The target was an EthD domain-containing protein.

Target sequence: MTTEIRTYTLATAAALDAYATVHWQRHIPSLAKYGITTHRVFKELAGVHGMTGPPGAPPAPPAPPPAPQYRLVAIVSYQPGADPAAVTKTYMTSPEFRADMAGFDMSGIVGVSSVFVEAAASDPNA

Starting minibinder: SKEEQLVAILEKYREELKEAFASGDLDLIRALFRKVIREAVKIGNEEGMNTFLIGLMHIVDEFVPKSLALHMVVLVIEAYEQVEEEPAQ

Structure prediction before any mutation:
């Protein structure tokens, strides 16, 4: 089983909300037909930040707030033996994908990154 | 044949696409995708365009790291929708 973590960056809060609610709700059953199981879909929390700077470093001077980012994280897996690139391209060129994206302005997706992962030995669910 | 003409468009732009991907310049990549697709839509019907877009996505896979390939595929689809919205000649 191949697991993929997809991070989508949306142009606006409205685009993020539409993509997270309307379009991913449609993607989930469609992806399943292509042997792609959706495990989790997350919206980035506004105004929640992690640590800044290396541990033990002196406090940095105040910096301007970072620009808002509107990110969605999807965790999906592919059936054993599938080629993730091939099945994803087949879906994205299908009439199903066009219907699933209906009403969404594709220019609202300003970034997509993909990381393929496997469970680590320390994973409590491995 | 129309299929041979569509394949010829992909081969015509192959090296320019490789250079654009290596640059990392997203605006240049978007513009190049639109340029390539504009040539193809003059020839291809709906079925031919699906085959053409998959061929373009294979060029992405050839030159773009896996971590960024899905983003380029999204840009191909975006470019196609933008070209479809352009006025007919």
């Amino acid at each position: 089983m191949t697991t993929e973590i997809r991070t989508y960056t949306l142009a606006t809060a409205a685009a993020l909300d539409a993509y997270a609610t309307v379009h991913w709700q449609r993607h989930i059953p469609s992806l399943a037909k292509y042997g792609i199981t959706t495990h989790r879909v997350f919206k980035e929390l506004a105004g929640v930040h992690g640590m800044t700077g290396p541990p033990g470093a002196p406090p940095a001077p105040p910096a301007p707030p970072p620009a808002p980012q509107y990110r969605l994280v999807a965790i999906v897996s592919y059936q054993p033996g599938a080629d993730p690139a091939a099945v994803t391209k087949t879906y994205m060129t299908s009439p199903e994908f066009r219907a699933d994206m209906a009403g969404f302005d594709m220019s609202g997706i300003v970034g997509v990154s993909s990381v393929f992962v496997e469970a680590a030995a320390s994973d409590p669910n491995a | 044949s129309k299929e041979e003409q569509l394949v010829a468009i992909l081969e015509k732009y192959r090296e320019e696409l490789k250079e654009a991907f290596a640059s990392g310049d997203l605006d240049l990549i978007r513009a190049l995708f639109r340029k390539v697709i504009r040539e193809a839509v003059k020839i291809g019907n709906e079925e031919g365009m699906n085959t053409f877009l998959i061929g373009l996505m294979h060029i992405v896979d050839e030159f773009v790291p896996k971590s960024l390939a899905l983003h380029m595929v999204v840009l191909v689809i975006e470019a196609y929708e933008q070209v479809e919205e352009e006025p007919a000649q």

All structures and outcomes described here were predicted by computation, and none was measured in an experiment.

The first variant put aspartate in place of Leu70, a residue on the binder's fourth helix that rested against the target's Arg6, Met92 and Val112. Predicted affinity decreased sharply, and the starting design remained the current lead. The variant could not be placed on the target with confidence. A charged group was probably costly to bury beside methionine and valine, even with an arginine nearby.

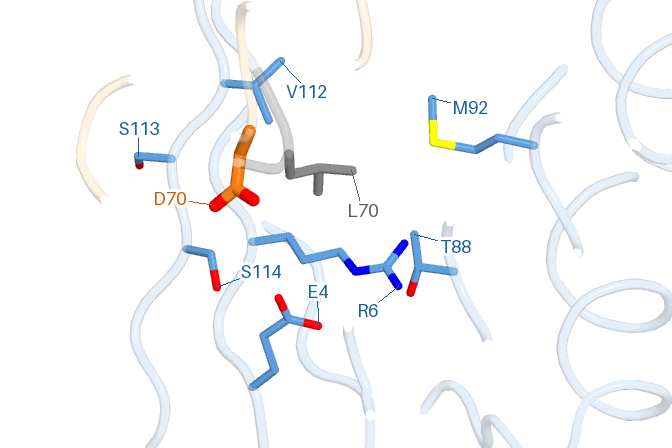
Aspartate (orange) in place of binder Leu70 (gray), with target residues including Arg6, Met92 and Val112 in blue. Here and below, any dashes link polar atoms that lie close in one sampled model; the text goes by what most predictions agree on, which may be fewer bonds.

On the binder's third helix, arginine went in place of Asn50, which only grazed the target's Thr93. The calculation favored this swap, and it became the current lead. Arg50 hydrogen-bonded to the backbone of target Thr90 and Thr93 and to the Thr93 side chain, while lying against Thr93 and Ser94. Its length likely brought its hydrogen-bond donors to groups that asparagine had not reached.

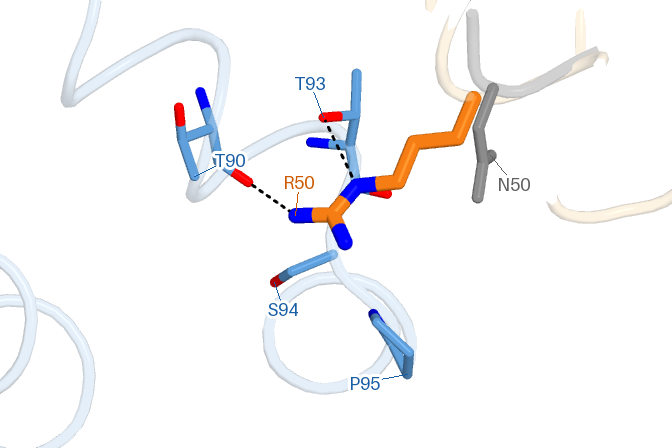
Arginine in place of binder Asn50, beside target Thr90, Thr93 and Ser94.

Next came threonine in place of binder Leu70, which in the current lead touched the target's Arg6 and Val112. This variant was strongly disfavored. Threonine kept only the Val112 contact, and a backbone hydrogen bond between binder Ser67 and target Ser114 disappeared. Together with the aspartate result, this suggested that the site needed leucine's nonpolar bulk, perhaps also to keep the neighboring binder loop seated.

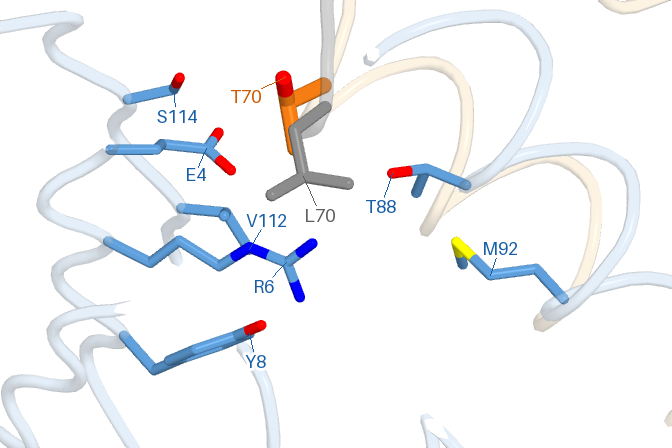
Threonine in place of binder Leu70, near target Arg6, Val112 and Ser114.

Leucine was tried in place of Asp61, a third-helix binder residue that formed a salt bridge with the target's Lys89. Predicted affinity fell steeply, so aspartate stayed. No reliable bound arrangement emerged, leaving no new contacts to inspect. The likely cost was the charge pair, since leucine has nothing to offer the positive tip of a lysine.

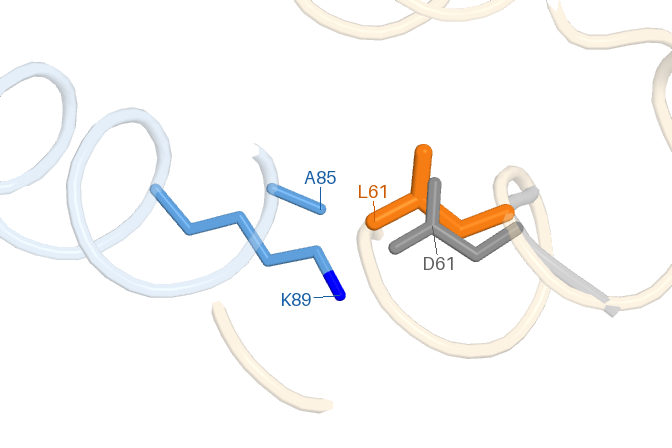
Leucine in place of binder Asp61, overlaid on the earlier design's pose with target Ala85 and Lys89.

Back on the binder's fourth helix, phenylalanine went in place of Val74, which touched the target's Ile109. Predicted affinity increased, and the swap joined Arg50 in the current lead. The ring kept Ile109 and also reached target Tyr8, Met92, Phe97, Met106 and Val112. These form a largely hydrophobic patch between the target's helices and strands, which the small valine had apparently left underfilled.

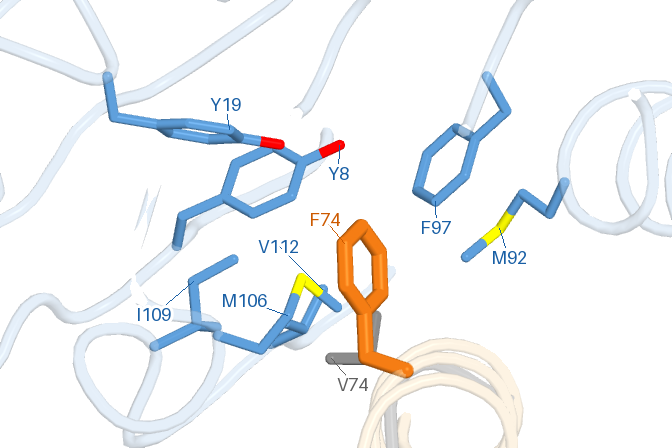
Phenylalanine in place of binder Val74, among target Tyr8, Met92, Phe97, Met106, Ile109 and Val112.

Another variant carried tryptophan in place of Leu26, on the binder's second helix, where leucine made no consistent contact with the target. The calculation disfavored it heavily. Tryptophan made no consistent contact either, so the interface did not explain the result. One possibility was that the bulky ring disturbed the binder's own fold.

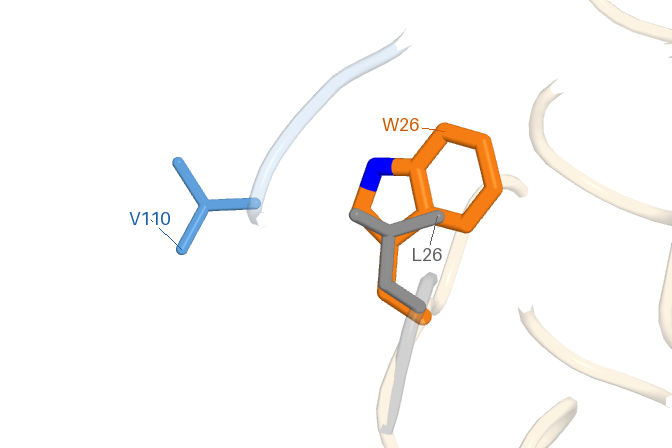
Tryptophan in place of binder Leu26, with target Val110.

Serine was then put in place of Ile54, which leaned on the target's Thr93 from the binder's third helix. Predicted affinity decreased, and isoleucine was kept. Serine only brushed Thr93, and binder Arg50 lost its hydrogen bond to the target's Thr90 backbone and part of its hold on Thr93, although binder Leu70 regained target Met92. A larger side chain here may have both covered the threonine and steadied the arginine one helical turn away.

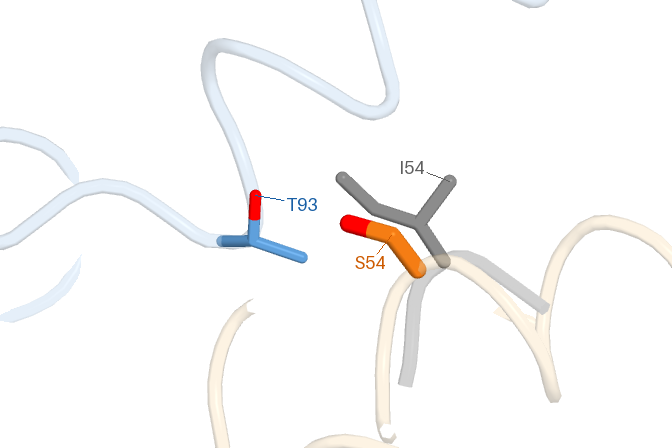
Serine in place of binder Ile54, next to target Thr93.

A turn farther along, tryptophan went in place of binder Met57, which lay across the target's Lys89 and Thr93. The result was a large decrease in predicted affinity. Tryptophan touched target Lys89 and Met92 but gave up Thr93, and binder Arg50 slipped off target Ser94. Added contacts from binder Leu70 and Ile77 to target Met92 and Phe97, respectively, did not compensate. The rigid ring probably fitted this surface less well than a flexible methionine.

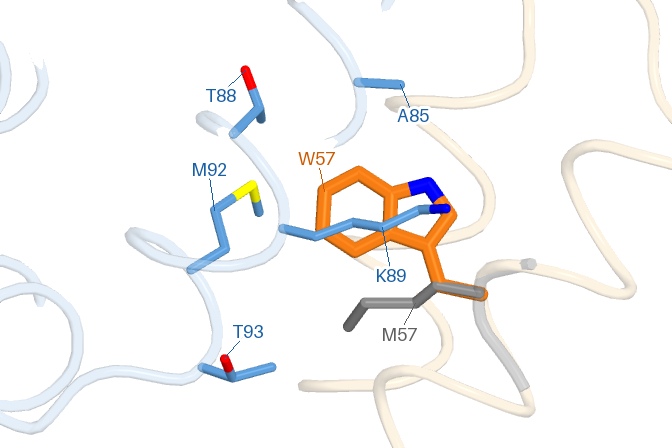
Tryptophan in place of binder Met57, facing target Lys89, Met92 and Thr93.

The next swap put methionine in place of binder Arg50, which hydrogen-bonded to the target's Thr90 and Thr93 and touched Ser94. It was disfavored by the calculation. Methionine lay against Thr93 without any hydrogen bonds, and binder Ile54 lost its own contact with that residue. Length without a polar end seemed insufficient here.

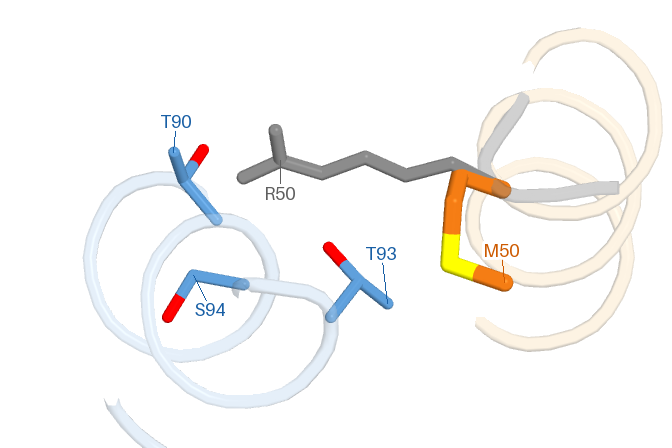
Methionine in place of binder Arg50, near target Thr90, Thr93 and Ser94.

In the loop before the binder's fourth helix, arginine was tried in place of Ser67, whose backbone hydrogen-bonded to that of the target's Ser114. Predicted affinity was essentially unchanged, and the current lead kept its serine. Arginine made the same bond and added nothing, as might be expected of an interaction that did not involve the side chain.

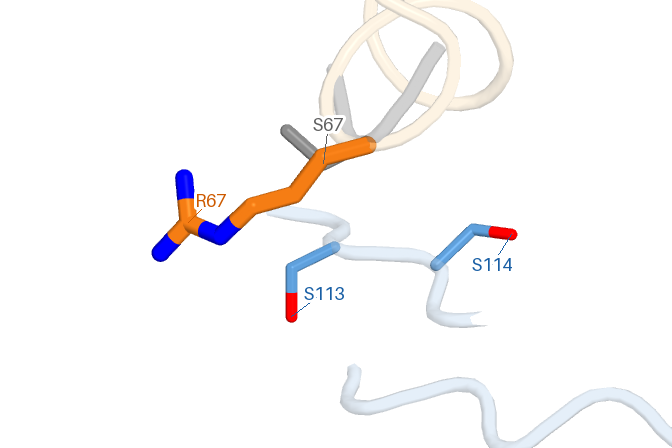
Arginine in place of binder Ser67, alongside target Ser113 and Ser114.

Tyrosine also had a turn in place of binder Ser67, the backbone partner of target Ser114. The calculation showed no clear preference, so serine stayed. Tyrosine preserved the backbone bond and settled against the target's Ser113 and Val115. Those extra contacts along the strand were apparently worth little.

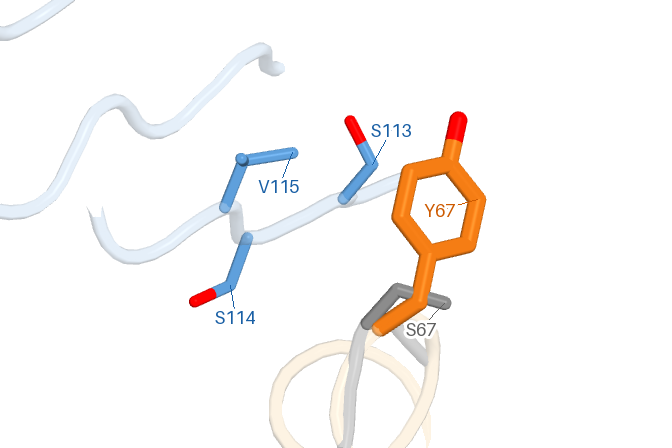
Tyrosine in place of binder Ser67, alongside target Ser113, Ser114 and Val115.

On the binder's first helix, lysine went in place of Glu11, which had no lasting contact with the target. Predicted affinity held about level, and the swap was not carried forward. Lysine found no partner either, so the charge reversal was probably too far from the interface to matter.

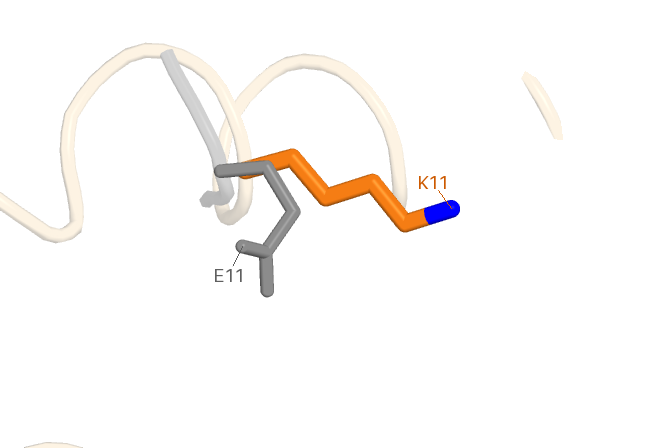
Lysine in place of binder Glu11, with no target residue close enough to show.

Alanine was then tested in place of binder Arg50, with its links to the target's Thr90, Thr93 and Ser94. The calculation strongly disfavored this variant. Alanine made only glancing contact with Thr93, and its methyl group presumably offered too little of either surface or polarity to stand in for arginine.

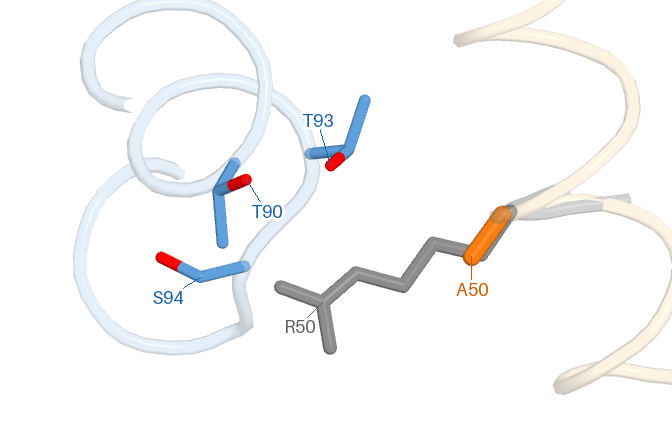
Alanine in place of binder Arg50, near target Thr90, Thr93 and Ser94.

Tyrosine went in place of Val73, a fourth-helix binder residue that touched the target's Met92. Predicted affinity increased, giving a current lead with Arg50, Tyr73 and Phe74. Tyrosine retained Met92 and extended to target Thr88 and Lys89, while binder Leu70 also picked up Met92. The broad ring likely helped by covering more of the target helix, where even threonine and lysine offer some nonpolar surface.

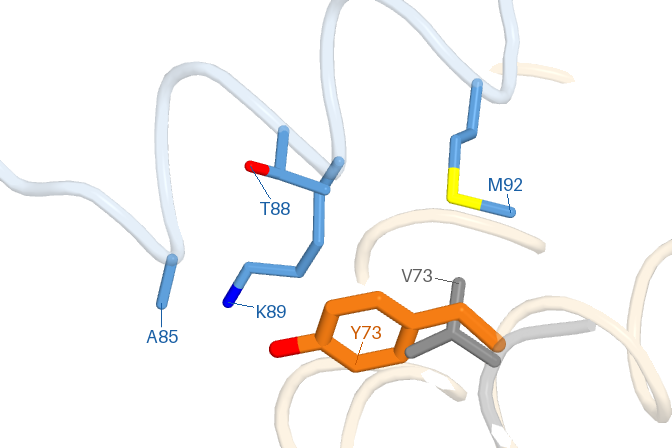
Tyrosine in place of binder Val73, against target Thr88, Lys89 and Met92.

In this new background, threonine was put in place of binder Arg50, which still hydrogen-bonded to target Thr90 and Thr93. Predicted affinity stayed about the same, and arginine was retained. Threonine hardly reached Thr93, so the contacts did not explain why it was tolerated when methionine and alanine were not. Tyr73 may have made the position less important, but no variant tested that directly. Arginine's hydrogen bonds, at least, appeared dispensable in this setting.

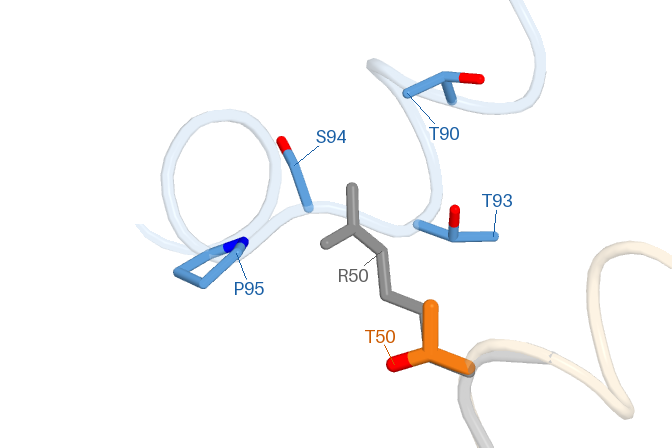
Threonine in place of binder Arg50, near target Thr90, Thr93, Ser94 and Pro95.

Leucine followed in place of binder Ile54, which sat against the target's Thr93. It was neither favored nor disfavored, leaving the current lead as it was. Leucine touched target Lys89 as well as Thr93, and binder Asp61 added close contact with Lys89, but binder Arg50 lost a hydrogen bond to Thr93. Set beside the serine variant, this suggested that nonpolar bulk mattered more here than the exact branching.

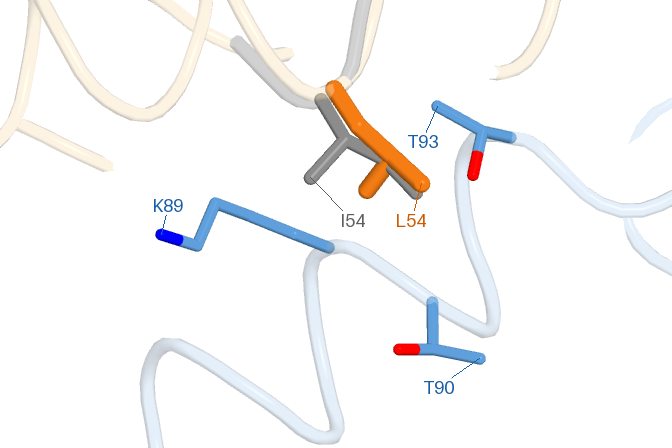
Leucine in place of binder Ile54, beside target Lys89, Thr90 and Thr93.

On the binder's fourth helix, methionine went in place of Ile77, which contacted the target's Met92 and Met106. There was little change in predicted affinity, and isoleucine stayed. Methionine kept Met106 and exchanged Met92 for target Thr93 and Phe97. Meanwhile, binder Glu78 gained target Ser107, and binder Phe74 lost target Val112. The gains and losses seemed to cancel.

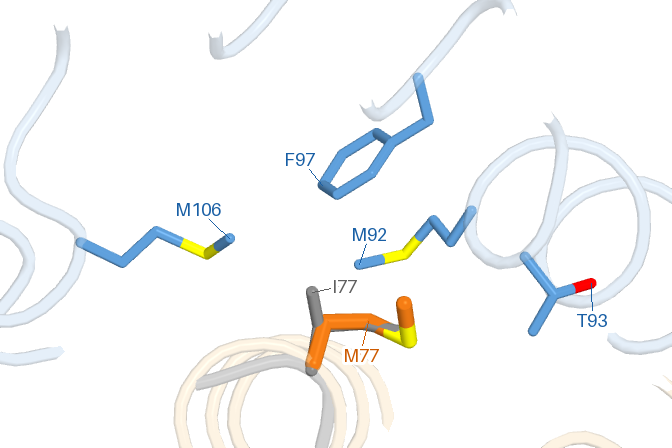
Methionine in place of binder Ile77, among target Met92, Thr93, Phe97 and Met106.

Isoleucine was tried in place of binder Phe74, whose ring spanned the target's Tyr8, Met92, Phe97, Met106, Ile109 and Val112. The calculation rated the two about equally, and phenylalanine remained. Isoleucine touched only Met106 and Ile109, while binder Glu78 gained contact with target Ser107. A hydrophobic side chain larger than valine, able to reach Met106, may therefore have been enough without an aromatic ring.

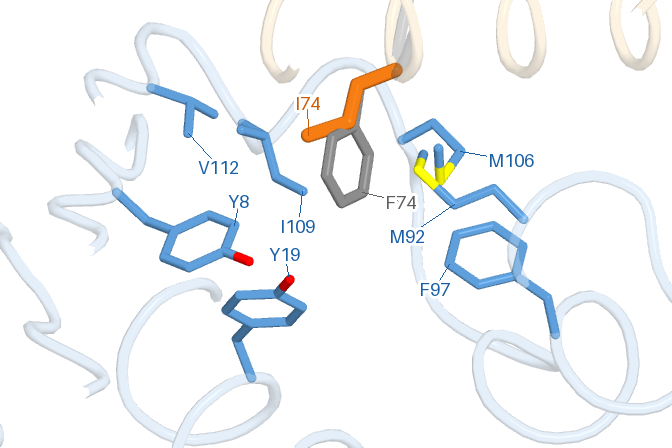
Isoleucine in place of binder Phe74, among target Tyr8, Met92, Phe97, Met106 and Ile109.

Glutamine went in place of His58, which skimmed the target's Lys89 from the binder's third helix. Predicted affinity hardly moved, and the swap was not kept. Glutamine made fuller contact with Lys89, but this probably added little at a lysine already engaged by binder Met57, Asp61 and Tyr73.

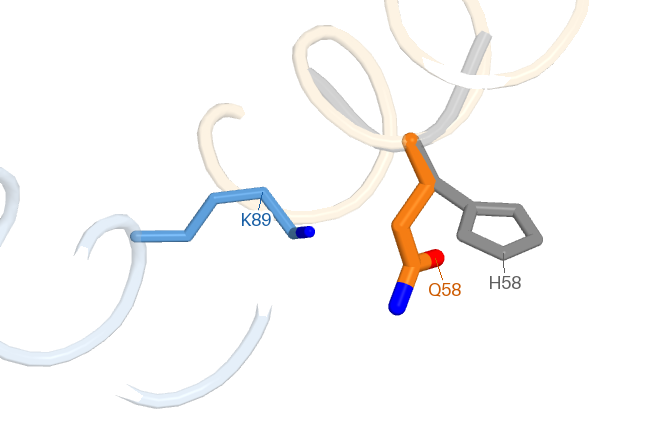
Glutamine in place of binder His58, next to target Lys89.

The best design overall carried arginine in place of Asn50, tyrosine in place of Val73 and phenylalanine in place of Val74. The calculation favored it over the start by a wide margin and modelled its interface with confidence.

Final minibinder: SKEEQLVAILEKYREELKEAFASGDLDLIRALFRKVIREAVKIGNEEGMRTFLIGLMHIVDEFVPKSLALHMYFLVIEAYEQVEEEPAQ

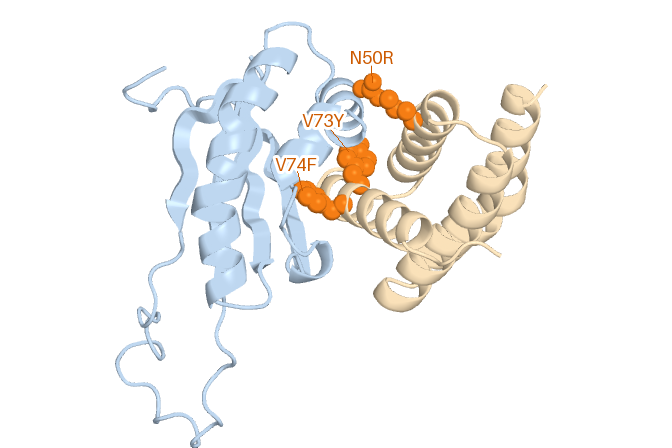
The final complex, with the target in pale blue, the binder in pale orange and the side chains that differ from the start as orange spheres.

For this target, the predictions favored a binder whose fourth helix filled the hydrophobic surface around target Met92, Met106, Ile109 and Val112. On the binder, that meant leucine at 70, tyrosine at 73, phenylalanine or isoleucine at 74, and isoleucine or methionine at 77. Binder His71, Glu78 and Lys66 also touched the target, and binder Glu84 formed a salt bridge with target Arg98, though none of these was varied.

Along the binder's third helix, the predictions favored aspartate at 61 to pair with target Lys89, flexible methionine at 57, and isoleucine or leucine at 54 against target Thr93. Arginine was the best-supported choice at binder position 50, although threonine matched it in the design containing Tyr73. Binder position 67 bonded to target Ser114 through its backbone and accepted quite different side chains.

The binder swaps to avoid, by these predictions, were small polar or charged residues at 70, loss of the acid at 61, serine at 54, alanine or methionine at 50, and tryptophan at either 57 or 26. Added bulk was favored where the binder's valines seemed to leave room, but extra contacts alone did not guarantee higher predicted affinity.